Q: The target is the SbsA Ig-like domain-containing protein from a candidate division WOR-3 bacterium.

Target sequence: MKRLVFILPAFLLLSCGYKAPPPGKPDINPPQVRITYPQEADTVYRDTSVSFLINDESQIKRVALIINEKTVEVDSVPPFTLPLQLEDIQDSVAIIKVRAVDIWDNTGESKPVKVFRPLMKEEED

Starting minibinder: GLVDIENATIEIEVVVDGREANVDGLLYYDEEFDEYVINVSVDMRNKDGKYLTAADYERVNADEEITFEKFKEIVEELAEDVVKEIIEEE

The predicted pose of the binder on its target:
């Protein structure tokens, strides 16, 4: 049973111009990025999302999902969401990374994580 | 149709073990699996006072009724779990 949920007025107050420079000295260090799901050698059975944790001296303004050296998702509006779609894992294996950019334009990437996709079931196309 | 529960957003603050975090939540409907996907993004300060951003998600079977109140509860619970895990790793 579905409900009426979407409320637009508050969204207008949260435009992308929300960011403010951090107080104090500029941050010159890249974000430290870690993928928390999927883990190394996990099998991805269905479309999902990448979970991650980022430590930085300043706030993050953008995240990106990279699969086999290709940027497949970018998100610059919280909640930072990086869908991991099976169609982007075109081989039986893929290398994924998450890249983050902070508000001082420092860029950091996670260590690569190897993931597998299961053998395709016989489908009628 | 006027409005579809399939898409909703929320912004809240949580406090876990004295640690404050700003939480953004997004709910959308995944037609392929007949599920709601609830994504959270958590922003807080780590023990050293630097910024920490985390993202996680949860899926809920759409056979269950989901209201905005239930969506908020899930966001709160998922965010609290994320913050607890961060604190444990510190």
């Amino acid at each position: 049973m579905k409900r009426l949920v979407f409320i637009l007025p508050a969204f207008l107050l949260l435009s992308c111009g929300y960011k403010a420079p951090p107080p104090g000295k500029p941050d010159i260090n890249p974000p430290q990025v870690r993928i928390t799901y999927p883990q190394e050698a996990d099998t991805v059975y269905r479309d999902t999302s990448v979970s991650f944790l980022i430590n930085d001296e300043s706030q993050i303004k953008r995240v990106a999902l990279i699969i086999n050296e290709k940027t497949v998702e970018v998100d610059s509006v919280p909640p930072f969401t990086l869908p991991l779609q099976l169609e982007d894992i075109q081989d039986s294996v893929a290398i994924i990374k998450v890249r983050a950019v902070d508000i001082w334009d420092n860029t950091g990437e996670s260590k690569p994580v190897k993931v597998f996709r299961p053998l395709m079931k016989e489908e009628e196309d | 149709g006027l409005v579809d529960i399939e898409n909703a957003t929320i912004e809240i603050e949580v406090v876990v073990d004295g640690r404050e975090a700003n939480v953004d939540g997004l709910l959308y409907y995944d037609e392929e699996f007949d599920e709601y996907v609830i994504n959270v993004s958590v922003d807080m300060r780590n023990k050293d006072g630097k910024y920490l951003t985390a993202a996680d998600y949860e899926r809920v079977n759409a056979d269950e009724e989901i209201t905005f109140e239930k969506f908020k509860e899930i966001v709160e619970e998922l965010a609290e779990d994320v913050v607890k895990e961060i604190i444990e790793e510190e």

A: All structures and changes in binding discussed here come from computation, not measurement.

Q: The first variant changes binder Tyr57 to Met. The tyrosine, in strand 4, rests against target Tyr37 and Ser49 and hydrogen-bonds to Thr48. What happens?

A: Predicted affinity rises, and this variant becomes the template. Methionine gives up the hydrogen bond and target Tyr37, lying against Thr48 and Ser49 instead. Its flexible chain may fit this loop more comfortably than a rigid ring.

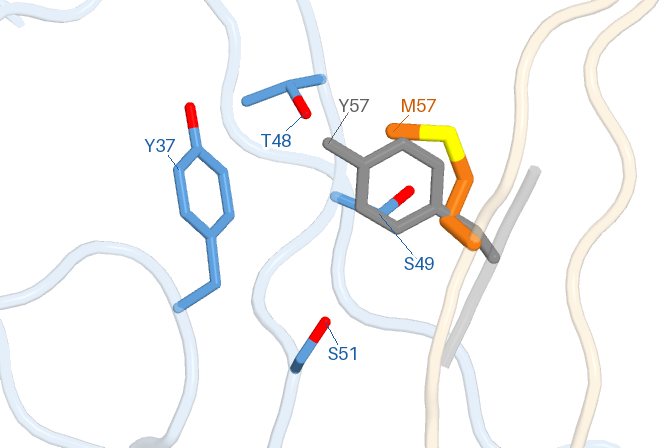
Binder Tyr57 to Met near target Tyr37, Thr48, Ser49 and Ser51, with the old side chain gray, the new one orange and target residues blue. Dashes in these pictures mark polar contacts in a single prediction; some don't hold up in repeat predictions, and the text doesn't count them.

Q: Next door, Asp56 hydrogen-bonds to target Ser51. What about Asp56 to Pro?

A: It is predicted to bind much worse, and no reliable complex emerges. Strand 4 pairs with the target backbone to backbone, and proline, with its constrained ring and no amide hydrogen, probably distorts that strand.

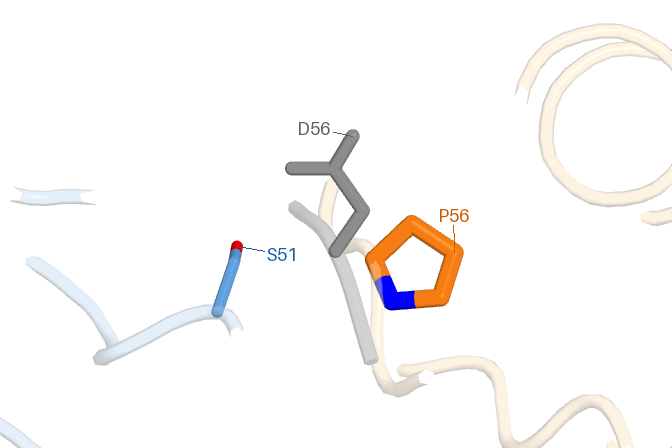
Binder Asp56 to Pro, with target Ser51.

Q: Glu32, in a binder loop, sits near the like charge of target Asp47. What does Glu32 to Arg do?

A: Predicted affinity hardly moves, so the template stays. Arginine does form a salt bridge with target Asp47, but such pairs may be worth little where water competes for them.

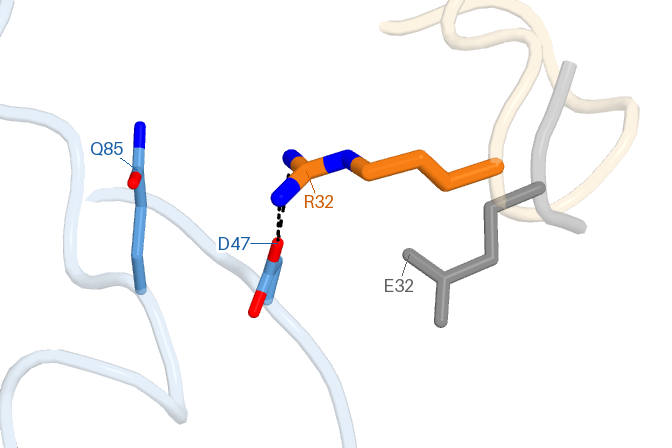
Binder Glu32 to Arg, with target Asp47 and Gln85.

Q: Now take Gly25 to Arg, Glu35 to Asn and Asp56 to Thr together. Gly25 grazes target Pro79, Glu35 in strand 3 forms a salt bridge with target Arg46, and Asp56 bonds to target Ser51.

A: The variant scores far below the template. Thr56 keeps the hydrogen bond, Arg25 finds no lasting partner and Asn35 only brushes target Arg46. Binder Tyr51 also loses touch with target Glu57. The missing salt bridge is a plausible cause, though it is not isolated.

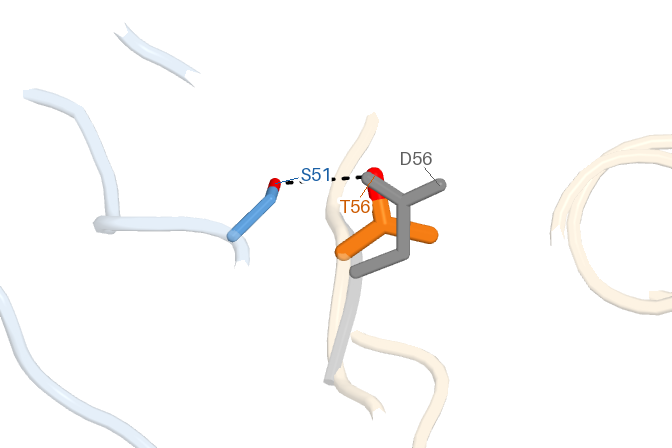
Binder Asp56 to Thr, with target Ser51.

Q: Ala55, in strand 4, lies against target Phe52 and shares a backbone hydrogen bond with it. How does Ala55 to Asn fare?

A: Predicted affinity falls sharply. Yet asparagine keeps the pairing, touches target Ser51 and adds hydrogen bonds to the backbone of Val50, Phe52 and Phe80. The contacts don't explain the loss; perhaps a larger polar group is costly to bury here.

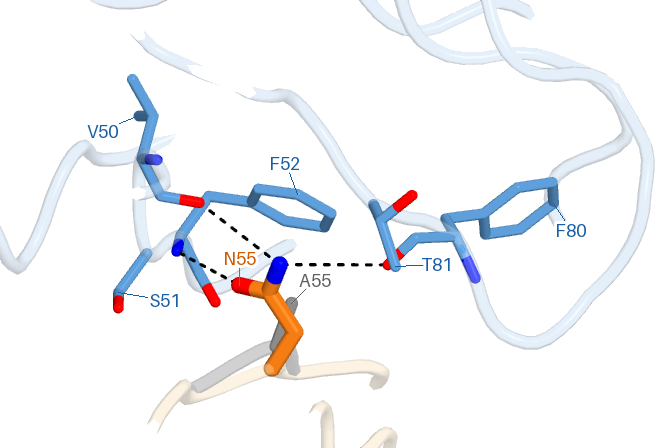
Binder Ala55 to Asn, with target Val50, Ser51, Phe52, Phe80 and Thr81.

Q: What about Tyr51 to Asn, Thr53 to Val and Ala55 to Ser? Their backbones pair with target Asp56, Ile54 and Phe52, respectively. Tyr51 also covers target Glu57, Ser58 and Gln59, Thr53 touches Phe80, and Ala55 touches Phe52.

A: This is expected to be a much weaker binder. All three pairings survive, and Ser55 adds a bond to the target Phe52 backbone. Val53 leaves target Phe80, while Asn51 touches and bonds to Ser58 but loses Glu57 and Gln59. Losing the broad ring may matter, but this variant alone cannot show that.

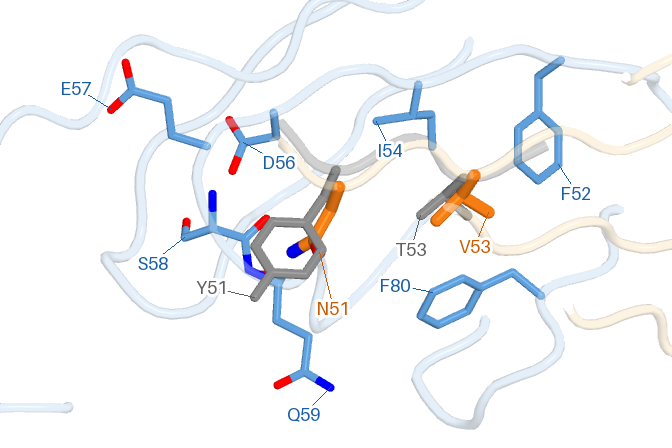
Binder Tyr51 to Asn and Thr53 to Val, with target Phe52, Ile54, Asp56, Glu57, Ser58, Gln59 and Phe80.

Q: Another variant combines Met57 to Tyr, Glu76 to Lys and Ala79 to Gly. Met57 lies against target Thr48 and Ser49, while the other two, in the binder's helix, have no consistent target contact.

A: Predicted affinity decreases. Tyr57 regains its original contacts, and the helix positions stay off the interface. This agrees with the earlier preference for methionine, though glycine could also destabilize the helix.

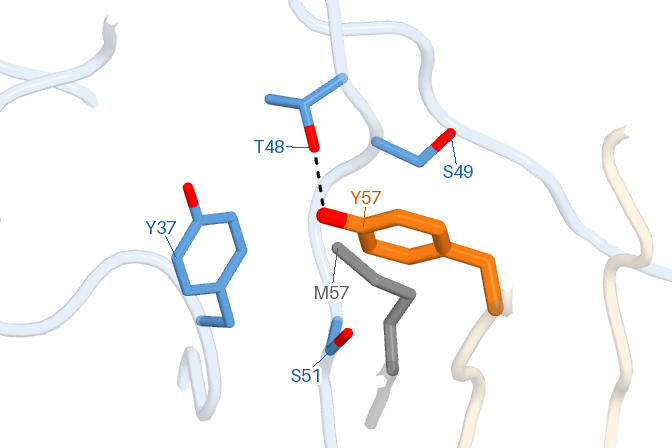
Binder Met57 to Tyr, with target Tyr37, Thr48, Ser49 and Ser51.

Q: Gly25, in strand 2, only skims target Pro79. What comes of Gly25 to Trp?

A: It scores level with the template and is not kept. Even tryptophan hardly reaches target Pro79, suggesting that this position offers little to grip.

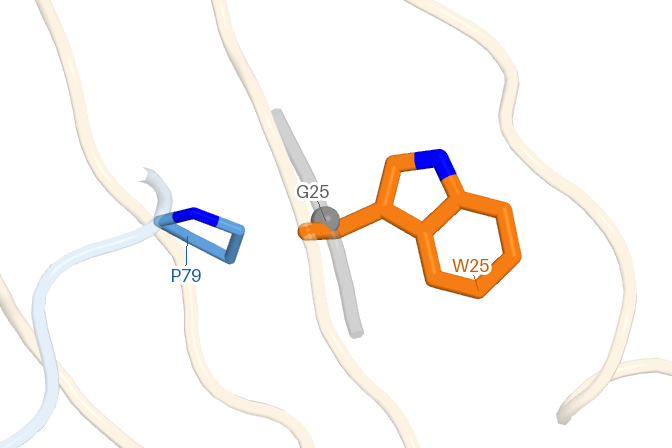
Binder Gly25 to Trp near target Pro79, with the old binder laid onto the new pose.

Q: Consider Tyr51 to His, Ala54 to Asp and Arg59 to Trp. Tyr51 pairs with target Asp56 and covers Glu57 through Gln59, and Ala54 touches target Leu53. Arg59 sits near target Arg46 and hydrogen-bonds to the Asp47 backbone.

A: Predicted affinity drops steeply, with no trustworthy pose to inspect. A charge beside target Leu53 could be unfavorable, as could a smaller ring at binder position 51, but the effects cannot be separated.

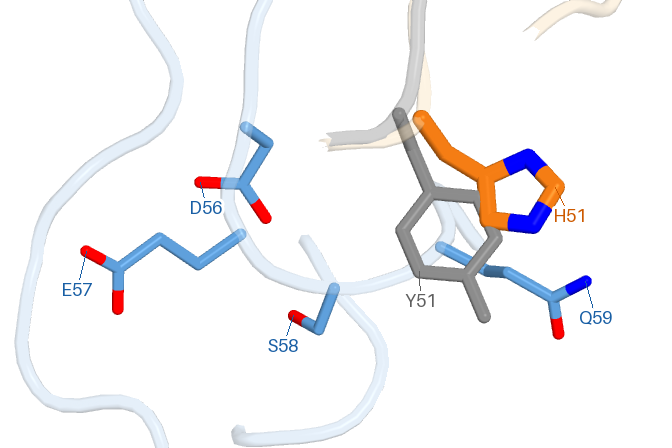
Binder Tyr51 to His near target Asp56, Glu57, Ser58 and Gln59, with the variant laid onto the template's pose.

Q: And Arg59 to Asn alone, given that arginine's backbone partner, target Asp47, and its like-charged neighbor, target Arg46?

A: Predicted binding is about the same, and the template stands. Asparagine loses the hydrogen bond and just brushes target Arg46. Relief from repulsion may offset the lost bond, or neither may count for much.

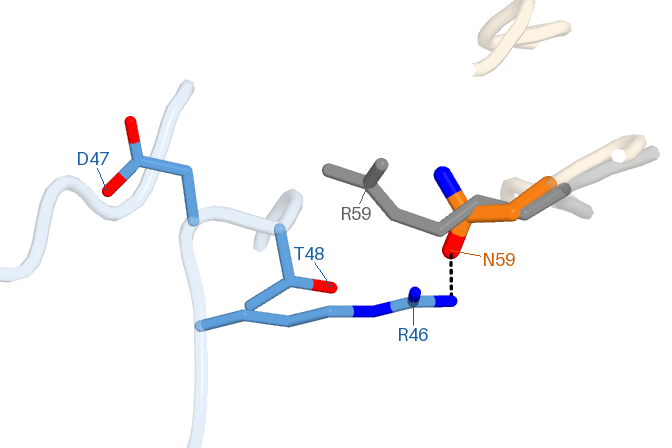
Binder Arg59 to Asn, with target Arg46, Asp47 and Thr48.

Q: What if the same residue, beside target Arg46 and Asp47, goes from Arg59 to Pro?

A: That variant is predicted to bind far worse. Proline makes no lasting target contact. Since asparagine sheds the same hydrogen bond harmlessly, the likelier problem is proline's effect on the backbone of strand 4.

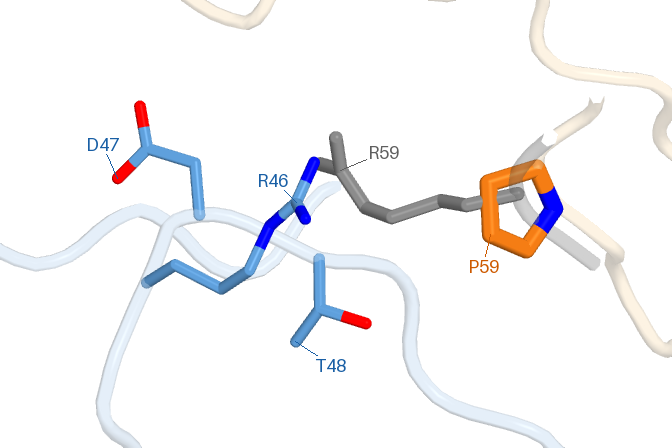
Binder Arg59 to Pro, with target Arg46, Asp47 and Thr48.

Q: In strand 3, Asn39 hydrogen-bonds to target Ser49 and touches Thr81. What follows from Asn39 to Val?

A: A large decrease in predicted affinity. Valine still touches target Thr81 but cannot bond to Ser49, so this spot seems to suit a polar side chain.

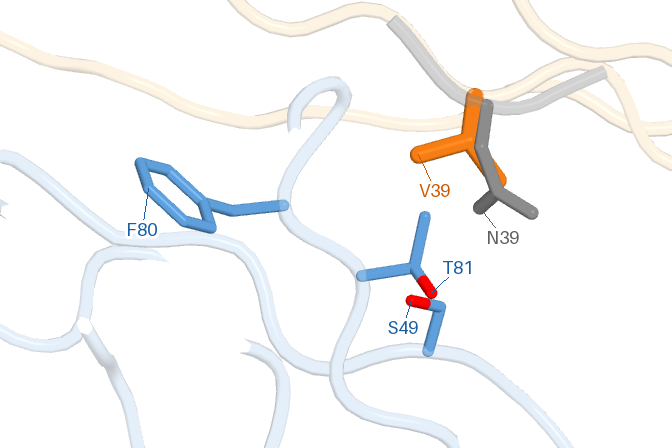
Binder Asn39 to Val, with target Ser49, Phe80 and Thr81.

Q: Now take Leu52 to Ile, Thr53 to Val and Ala55 to Ser. Leu52 lies against target Leu53 and Asn55. Thr53 pairs with target Ile54 and touches Phe80, and Ala55 pairs with and touches target Phe52.

A: Predicted affinity holds steady, so none is adopted. Ile52 keeps leucine's contacts, Val53 keeps its pairing but leaves target Phe80, and Ser55 adds a bond to the Phe52 backbone. Those last two mutations also accompanied Tyr51 to Asn, which now looks like the main cause of that earlier loss.

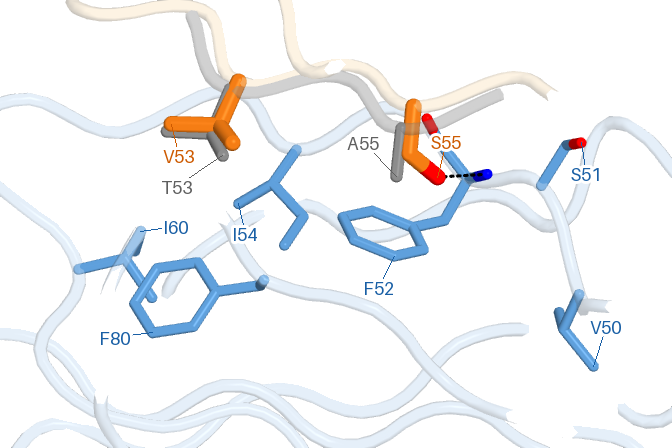
Binder Thr53 to Val and Ala55 to Ser, with target Val50, Ser51, Phe52, Ile54, Ile60 and Phe80.

Q: Phe33, in a binder loop, leans on target Arg46. How does Phe33 to Tyr compare?

A: It is expected to be a stronger binder and becomes the template, retaining Met57. The ring stays on target Arg46, and the residue now also touches Asp47 and hydrogen-bonds to its backbone. The added hydroxyl probably accounts for the gain.

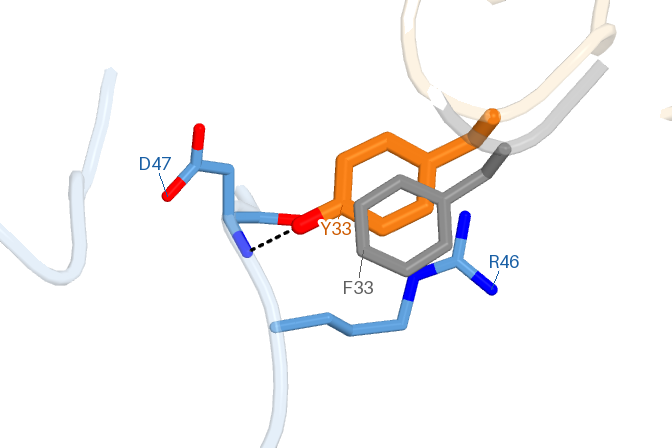
Binder Phe33 to Tyr, with target Arg46 and Asp47.

Q: What about Asp24 to Phe, Leu52 to Asp and Ala55 to Glu? Asp24 touches target Pro78 and Pro79, Leu52 touches target Leu53 and Asn55, and Ala55 pairs with and touches target Phe52.

A: The variant scores far below the template, and its placement on the target is uncertain. Acids facing the hydrophobic target Leu53 and Phe52 are plausible culprits, though no single mutation can be blamed.

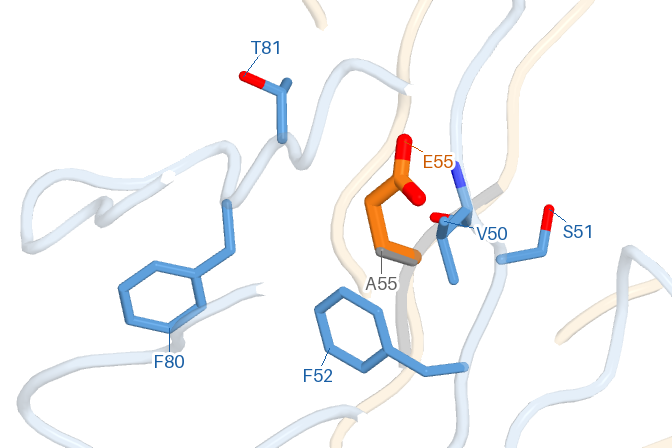
Binder Ala55 to Glu near target Val50, Ser51, Phe52, Phe80 and Thr81, with the variant laid onto the template's pose.

Q: Thr53 pairs with target Ile54 and touches Phe80. What does Thr53 to Val do by itself?

A: Predicted affinity is essentially unchanged, and threonine stays. Valine keeps the pairing and touches target Ile60 and Phe80. Both residues are branched and favor strands, so shape probably matters more than the hydroxyl.

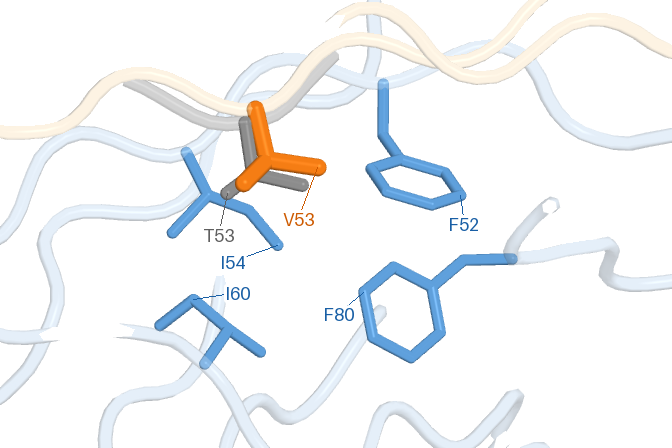
Binder Thr53 to Val, with target Phe52, Ile54, Ile60 and Phe80.

Q: Glu35 has the salt bridge to target Arg46. What happens with Glu35 to Asp?

A: Predicted affinity falls, although the salt bridge remains. The contacts give no explanation, but the shorter side chain may meet the arginine with poorer geometry.

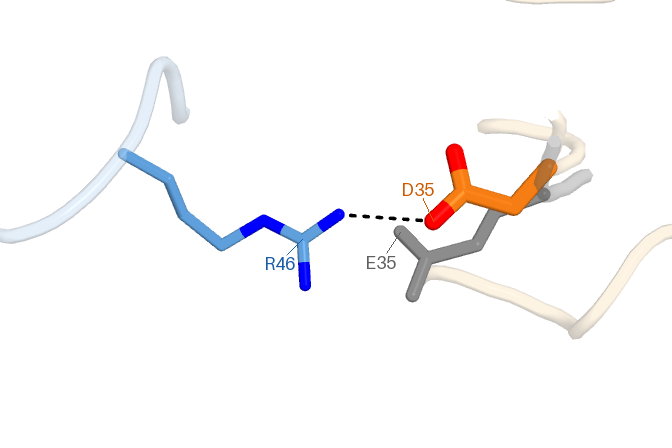
Binder Glu35 to Asp, with target Arg46.

Q: Consider Ser41 to Val, Ala55 to Ser and Asp56 to Tyr. Ser41, in strand 3, touches target Pro79, Ala55 pairs with and touches target Phe52, and Asp56 bonds to target Ser51.

A: Predicted affinity increases, and all three enter the template. Val41 offers target Pro79 a nonpolar surface, Ser55 adds a bond to the target Phe80 backbone, and Tyr56 trades its hydrogen bond for packing against target Thr36 and Ser51. A few contacts lapse elsewhere, including binder Tyr33 against target Asp47. Better packing may explain the gain, but no mutation earns the credit alone.

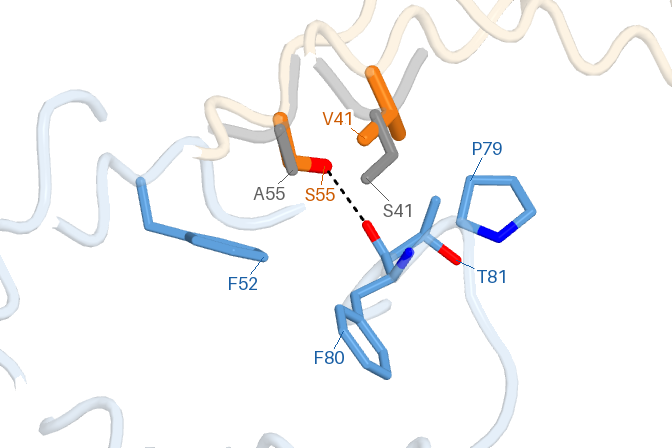
Binder Ala55 to Ser and Ser41 to Val, with target Phe52, Pro79, Phe80 and Thr81.

Q: With Tyr56 resting on target Thr36 and Ser51, what does Tyr56 to Val do?

A: It scores about even with the template, which keeps tyrosine. Valine leaves target Thr36 and scarcely reaches Ser51, so the ring's contacts appear dispensable.

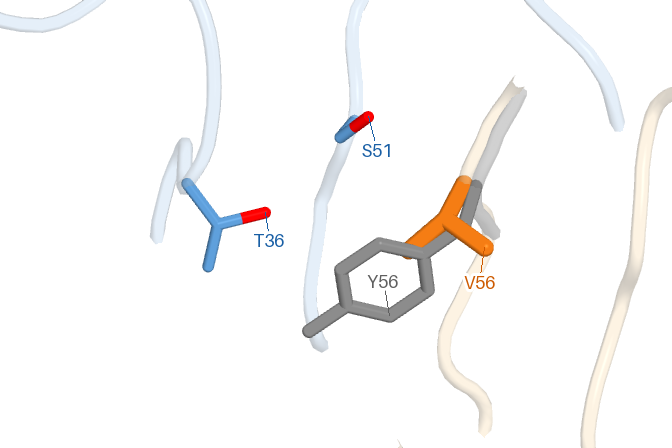
Binder Tyr56 to Val, with target Thr36 and Ser51.

Q: Which design is best overall?

A: The one carrying Phe33 to Tyr, Ser41 to Val, Ala55 to Ser, Asp56 to Tyr and Tyr57 to Met. It is predicted to bind far better than the start, with a confidently modelled interface.

Final sequence: GLVDIENATIEIEVVVDGREANVDGLLYYDEEYDEYVINVVVDMRNKDGKYLTASYMERVNADEEITFEKFKEIVEELAEDVVKEIIEEE

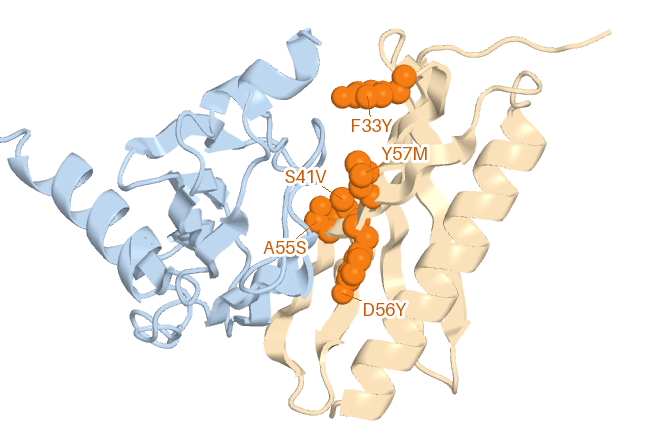
The final complex, with the target pale blue, the binder pale orange and side chains that differ from the start as orange spheres.

Q: What does this target want from a binder?

A: The predictions favor an undistorted strand whose positions 51, 53 and 55 pair with the backbone of target Asp56, Ile54 and Phe52. Along that binder strand, they favor tyrosine at 51 against target Glu57 through Gln59, leucine or isoleucine at 52 against target Leu53, threonine or valine at 53, a small alanine or serine at 55, and methionine at 57. Tyrosine and valine do equally well at 56.

Beyond the strand, the predictions favor binder Tyr33 and Glu35 around target Arg46 and polar Asn39 near target Ser49 and Thr81. Binder Val41 against target Pro79 belongs to a favorable combination. Tryptophan at binder position 25 and arginine at 32 add little.

The things to avoid in the binder are proline at 56 or 59, asparagine at 55, valine at 39 and a shorter acid at 35. On evidence from combined mutations only, the predictions also disfavor shrinking Tyr51 or placing acids against target Phe52 and Leu53.